The surface our binder covers is a mostly helical patch on protein E6 from Taupapillomavirus 1. It brings together two stretches of the chain, one offering glutamates and a tryptophan, the other a run of mostly small or nonpolar residues at the C-terminal end. The binder is a nanobody of 118 residues. Every structure here is computed, and whether a mutation helps or hurts binding is likewise a prediction that no measurement has confirmed.

Here is the target: MAKPMRIRSLCEETGSTASSILISCIFCLKLLTEEEKLLFDRKFLSLVWRGDSPFGICERCCWQRAQLDCILNRDCCLEADGVQALFQRPLCSLIVRCMCCLRPLSLEEKNWCAATGQTFMLVRRHWRSTCPTCLASL

And here is the starting nanobody: QVQLVESGGGLVQPGGSLRLSCAASGFTFEKYDMNWYRQVPGQGLEWVTSIDKDGEIFYADSVKGRFTVSRDNPKSTVSLQMNSLKPEDTGVYYCMAINQFNILDKHWGQGTQVTVSS

The predicted pose of the binder on its target:
Amino acid sequence: MAKPMRIRSLCEETGSTASSILISCIFCLKLLTEEEKLLFDRKFLSLVWRGDSPFGICERCCWQRAQLDCILNRDCCLEADGVQALFQRPLCSLIVRCMCCLRPLSLEEKNWCAATGQTFMLVRRHWRSTCPTCLASL
Amino acid sequence: QVQLVESGGGLVQPGGSLRLSCAASGFTFEKYDMNWYRQVPGQGLEWVTSIDKDGEIFYADSVKGRFTVSRDNPKSTVSLQMNSLKPEDTGVYYCMAINQFNILDKHWGQGTQVTVSS
């Protein structure tokens, strides 16, 4: 049987809740809080299985590792007009994640990035920009 | 000295309405993008809406169609009309001013509590 990739699916299989299930961060080994477990699924991130043990990522490690990934694996940086012209795709068709928290950006957030001149970065063939929530923290 | 002061928060039943206001002083208001954020219990800080220096408006998906942001540059105020309120909208609402040409140039208000419960 395939191991679940989402925390919600694992809870359903085991009869657990987000508050009761224990998920460790794969990087720091700290237990995820209930909020972190819910956010993990909302970001469409996938559990990593080591044997029978599931691992996710906490928000602190997510922030640190996402920024490191952008530094080490950046292919290019463009403004929205450049992305659309060079790759012949409108913003509404692009999947863009936040370069800081990895949350997928909504269409409104992508349009906000374009209007405010935020950079769109290509990292490992996937688009990144800065969401308004993470921009507030910088 | 820069100051942002939010007002208009309170307790309201689901489906109700509130209007938040943010009064600004100590900076050139019309050169800043104005933003609303909320701190939701157990979920951290969440972006709600922005109205940039040119008046262009952006909403988070969770509030689009229910919330309306506006700004009044002569009065140095930004307002947030919140309709069809849900328990999920409960939180402390913060006004934030940012200079898009220097993202470290941010100013926060103290917040105003909004509680939606029956």

We number residues sequentially along each chain, without an antibody numbering scheme. In the starting model, the binder's CDR2 lies along the first stretch. Its F58 rests on the target's N111, W112 and A115, and the backbone of its Y59 hydrogen bonds to the target's E108, which also forms a salt bridge with framework K64.

On the second stretch, framework Y37 and W47 gather around the target's P132 and T133, with W47 also reaching E109. The binder's M96, K106 and W108 lie against the target's A136, while its I98 and I103 meet L135. We compare each design with the best so far, which we call the reference.

We begin in CDR3, with K to W at position 106. The predicted effect is negative. In the reference, this lysine leans on the target's A136 and hydrogen bonds to the backbone of L138. With tryptophan, the model cannot place the binder reliably, so we have no new contacts to read. A rigid ring system may be a poor substitute for a flexible chain with a charged tip. We keep the lysine.

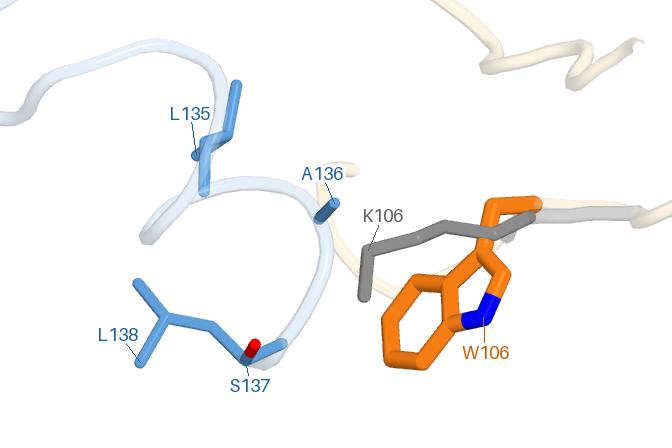
K to W at position 106, overlaid on the reference pose near target L135, A136 and L138, with the old side chain in gray, the new one in orange and target residues in blue. Dashes in these pictures mark polar contacts in a single prediction; a bond that most other predictions lack is treated as absent in the text.

Over in CDR2, we try Y to W at position 59, and the nanobody is predicted to bind more weakly. The tyrosine's hydrogen bond to the target's E108 comes from its backbone, which tryptophan could supply equally well. Yet no dependable pose emerges, and the contacts do not tell us why. The reference stays as it is.

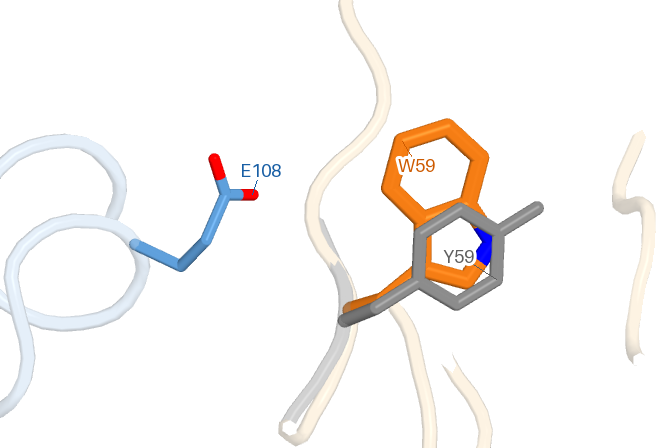
Y to W at position 59, beside target E108.

Next door, the mutation is F to D at position 58. The modelled interaction gets weaker. Phenylalanine spreads its ring over the target's N111, W112 and A115, whereas the aspartate design has no well-defined placement. Aspartate is short and negatively charged, so it probably cannot cover that surface, and the target's nearby glutamates may repel it. We retain phenylalanine.

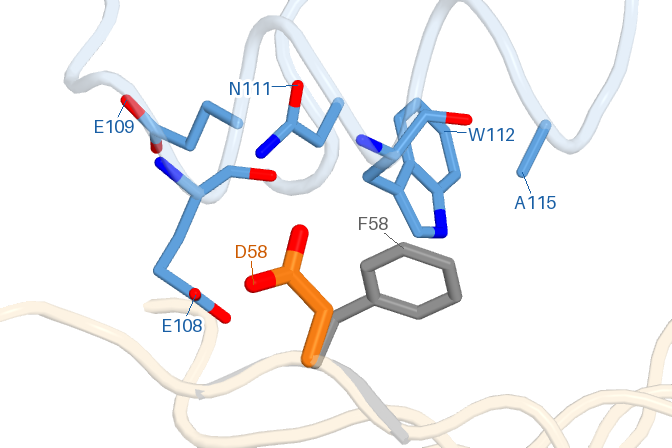
F to D at position 58, overlaid on the reference pose near target E108, N111, W112 and A115.

Now take Q to K at position 100, in CDR3. This design is predicted to bind more tightly. Glutamine only grazes the target's T116, but lysine settles against it and hydrogen bonds to the backbone of A115. Elsewhere, the binder's I98 loses its contact with the target's L135. The likely advantage is reach, with a longer chain delivering an amino group to a backbone carbonyl. The K100 design becomes the reference.

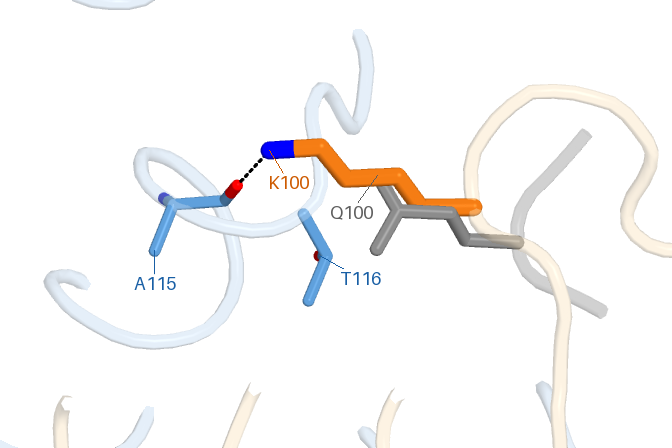
Q to K at position 100, with target A115 and T116.

One residue along comes F to R at position 101, and the predicted effect is positive. Neither side chain makes lasting contact with the target. The gain we can see lies elsewhere, where the binder's W47 firms up against the target's T133, a contact also seen at the start. Trading a greasy ring for a charged group may suit this part of CDR3, but the contacts at this position offer no explanation. We carry R101 forward with K100.

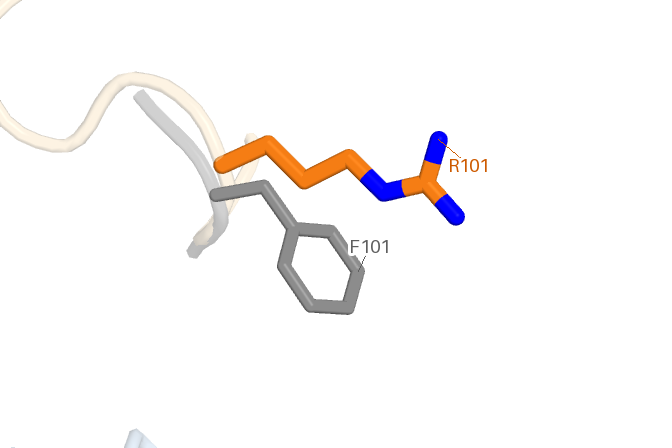
F to R at position 101, with no target residue close enough to be drawn.

Still in CDR3, we make L to F at position 104. Predicted binding is essentially unchanged. Leucine just brushes L138, the target's last residue, and the larger phenylalanine lies properly against it. A chain end is often mobile, so covering it may be worth little. An extra contact need not make a better design, and the reference keeps its leucine.

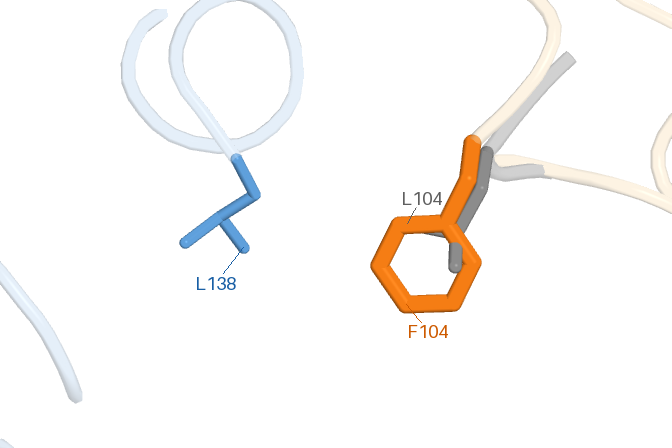
L to F at position 104, next to target L138.

We return to Y to W at position 59, now with K100 and R101 in place. The predicted effect is neutral. Tryptophan preserves the backbone hydrogen bond to the target's E108, and the binder's W47 picks up a contact with the target's W112. The same mutation was harmful in the starting nanobody, so its effect appears to depend on the rest of the sequence. Tyrosine stays.

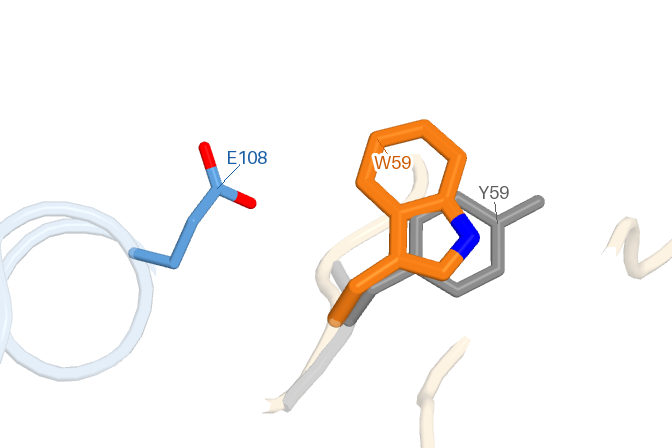
Y to W at position 59 in the design carrying K100 and R101, beside target E108.

We also revisit K to W at position 106 on this reference. The modelled interaction gets much weaker. The lysine still lies on the target's A136, though its hydrogen bond now goes to the backbone of L135. Tryptophan again leaves the binding arrangement uncertain. Since this happens in both backgrounds, the trouble probably belongs to the substitution itself, and we set it aside.

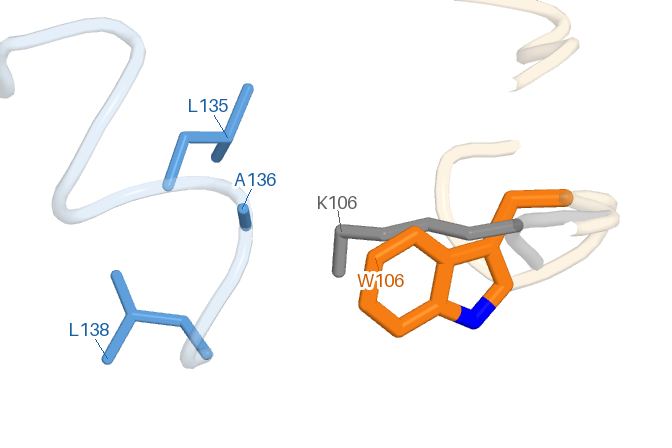
K to W at position 106, overlaid on the pose of the K100 and R101 reference near target L135, A136 and L138.

What about K to Y at position 106? The design is predicted to bind far more weakly. Tyrosine is smaller than tryptophan and has a hydroxyl that could donate a hydrogen bond, but we get no trustworthy complex. Its stiff ring may be unable to lie on the target's A136 while aiming that donor at the L135 backbone, as lysine does. The reference is unchanged.

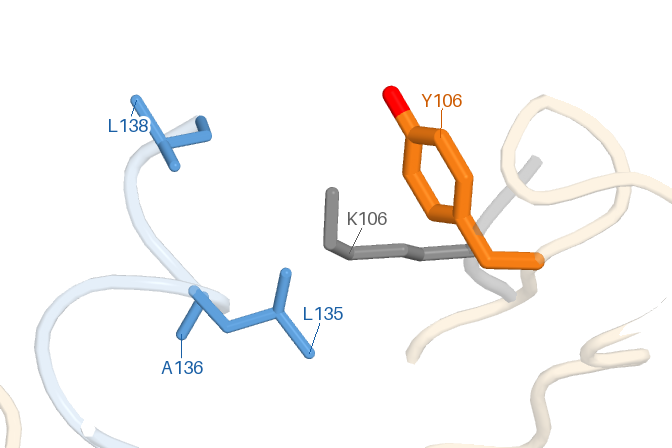
K to Y at position 106, overlaid on the reference pose near target L135, A136 and L138.

Back in CDR2, we test F to L at position 58, and the predicted effect is strongly negative. The ring that covered the target's N111, W112 and A115 is gone, and the model finds no convincing way to seat the binder. Leucine is hydrophobic and uncharged, so charge alone cannot account for both this result and the aspartate one. Together they suggest a need for a broad, flat aromatic face. F58 remains.

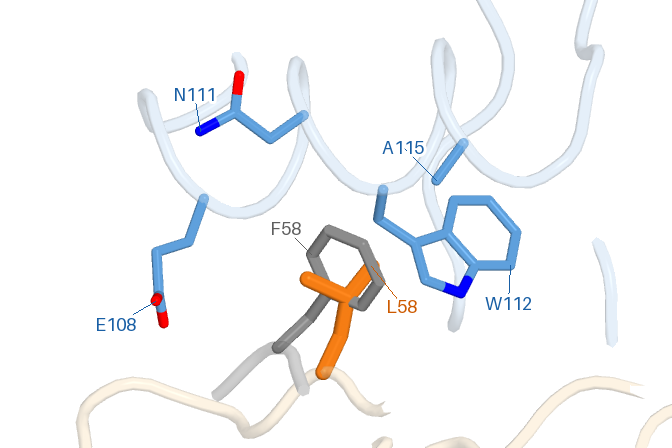
F to L at position 58, with target E108, N111, W112 and A115.

Consider now K to M at position 106. The modelled interaction becomes far weaker, and the pose is unresolved. Methionine is long and flexible, and could in principle rest on the target's A136, but it cannot donate lysine's hydrogen bond to the L135 backbone. So bulky rings are unlikely to be the whole problem here. What all these replacements lack is the charged amino group, and we hold on to it.

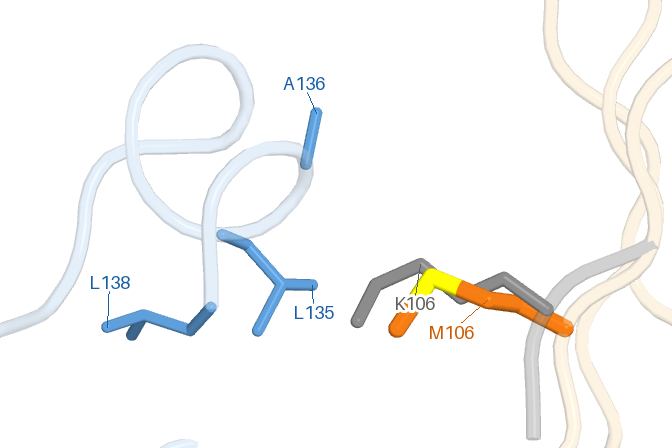
K to M at position 106, overlaid on the reference pose near target L135, A136 and L138.

In CDR2 we make D to T at position 52. The nanobody is predicted to bind more tightly. Aspartate makes only glancing contact with the target's A115, and threonine is similarly light on A115 and T116. Around it, the binder's F58 gains contact with the target's E108, while W47 comes away from E109 and K64 loses its packing on E108 but keeps the salt bridge. Removing a negative charge near an acidic patch may help, as may this small resettling, though the contacts do not decide the matter. T52 joins K100 and R101 in the reference.

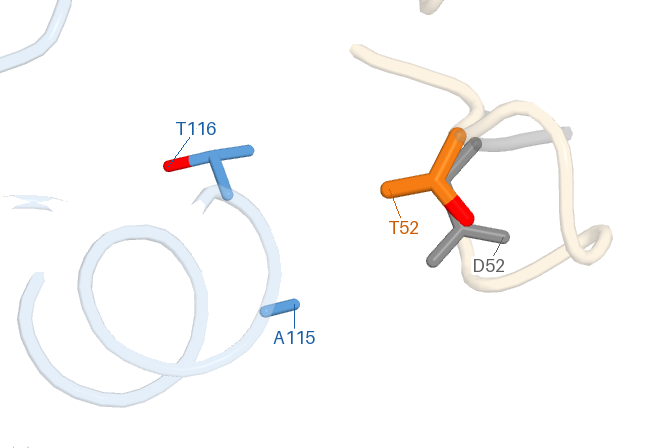
D to T at position 52, near target A115 and T116.

From there we try K to T at position 100, and the predicted effect is sharply negative. In this reference the lysine rests on the target's T116, although its earlier hydrogen bond to A115 no longer shows. With threonine, the binder's placement becomes unreliable. This short, branched side chain presumably lacks the reach, and it also gives up the positive charge. We stay with lysine.

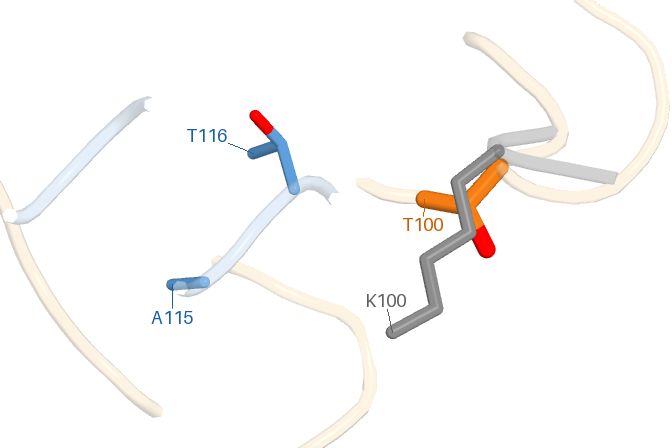
K to T at position 100, overlaid on the reference pose near target A115 and T116.

We turn to Y to R at position 59. The modelled interaction stays about the same. You might expect arginine to pair with the target's E108, but no salt bridge appears, only the backbone hydrogen bond that tyrosine already makes. That fits a position whose direct contribution comes from the main chain. We keep tyrosine.

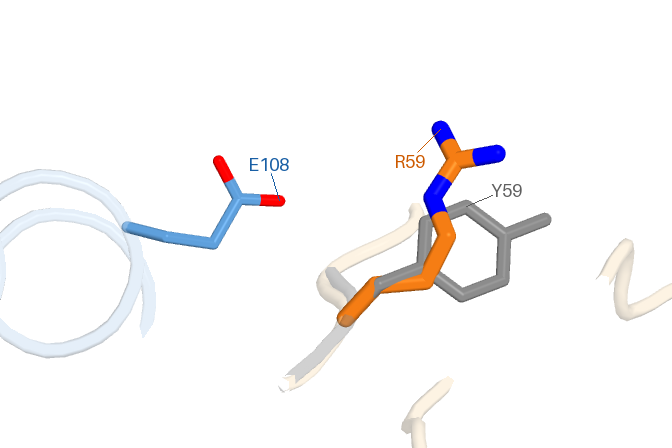
Y to R at position 59, beside target E108.

Then we make K to M at position 100. This design is predicted to bind much more weakly. Methionine has nearly the length of the lysine that lies on the target's T116, yet it yields no credible pose. Reach alone therefore seems insufficient. With the glutamine and threonine results, this suggests that the site prefers length combined with a polar tip, best of all a positive one. K100 stays.

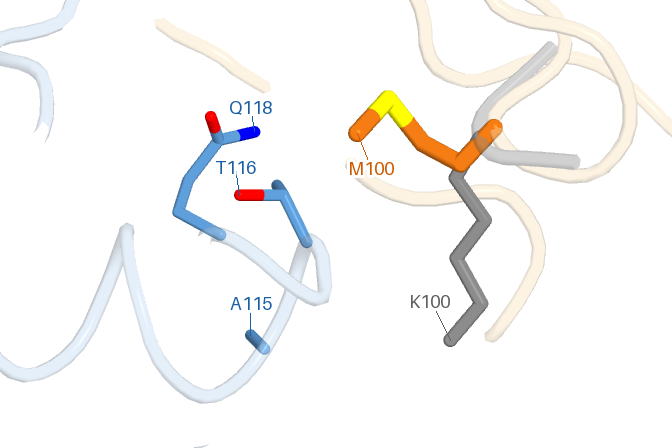
K to M at position 100, overlaid on the reference pose near target A115, T116 and Q118.

The best design overall thus carries D to T at position 52, Q to K at position 100 and F to R at position 101. It is predicted to bind far more tightly than the starting nanobody, and its interface is modelled with confidence.

Here is its sequence: QVQLVESGGGLVQPGGSLRLSCAASGFTFEKYDMNWYRQVPGQGLEWVTSITKDGEIFYADSVKGRFTVSRDNPKSTVSLQMNSLKPEDTGVYYCMAINKRNILDKHWGQGTQVTVSS

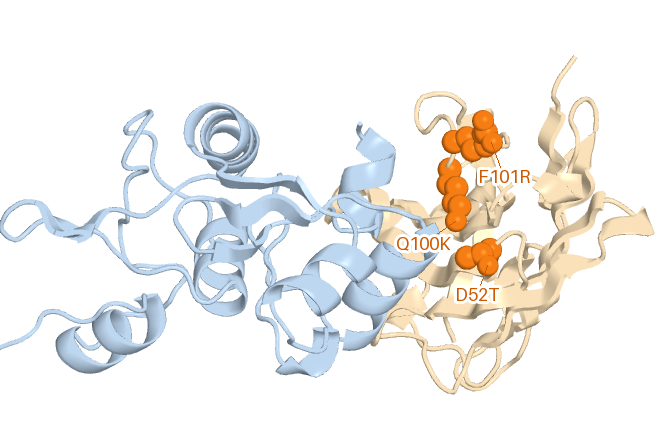
The whole final complex, with the target in pale blue, the binder in pale orange and the side chains that differ from the start as orange spheres.

So what does this target want from a binder? The predictions favor an aromatic ring at binder position 58, covering the target's E108, N111, W112 and A115. They favor lysine at position 100, against the target's T116, and at position 106, where it lies on L135 and A136 and hydrogen bonds to the L135 backbone. Both sites seem to need a long, flexible chain with a charged end.

Supporting contacts in the final model come from binder residues we have not varied. Y37, W47 and W108 set aromatic side chains against the target's P132, T133 and A136, S50 hydrogen bonds to W112, and K64 pairs with E108. At the edges, the predictions prefer threonine to aspartate at position 52 and arginine to phenylalanine at 101, for reasons that remain uncertain.

They show no benefit from a ring at position 104, or from changing the side chain at 59, which holds E108 through its backbone. And they argue against aspartate or leucine at 58, threonine or methionine at 100, and tryptophan, tyrosine or methionine at 106.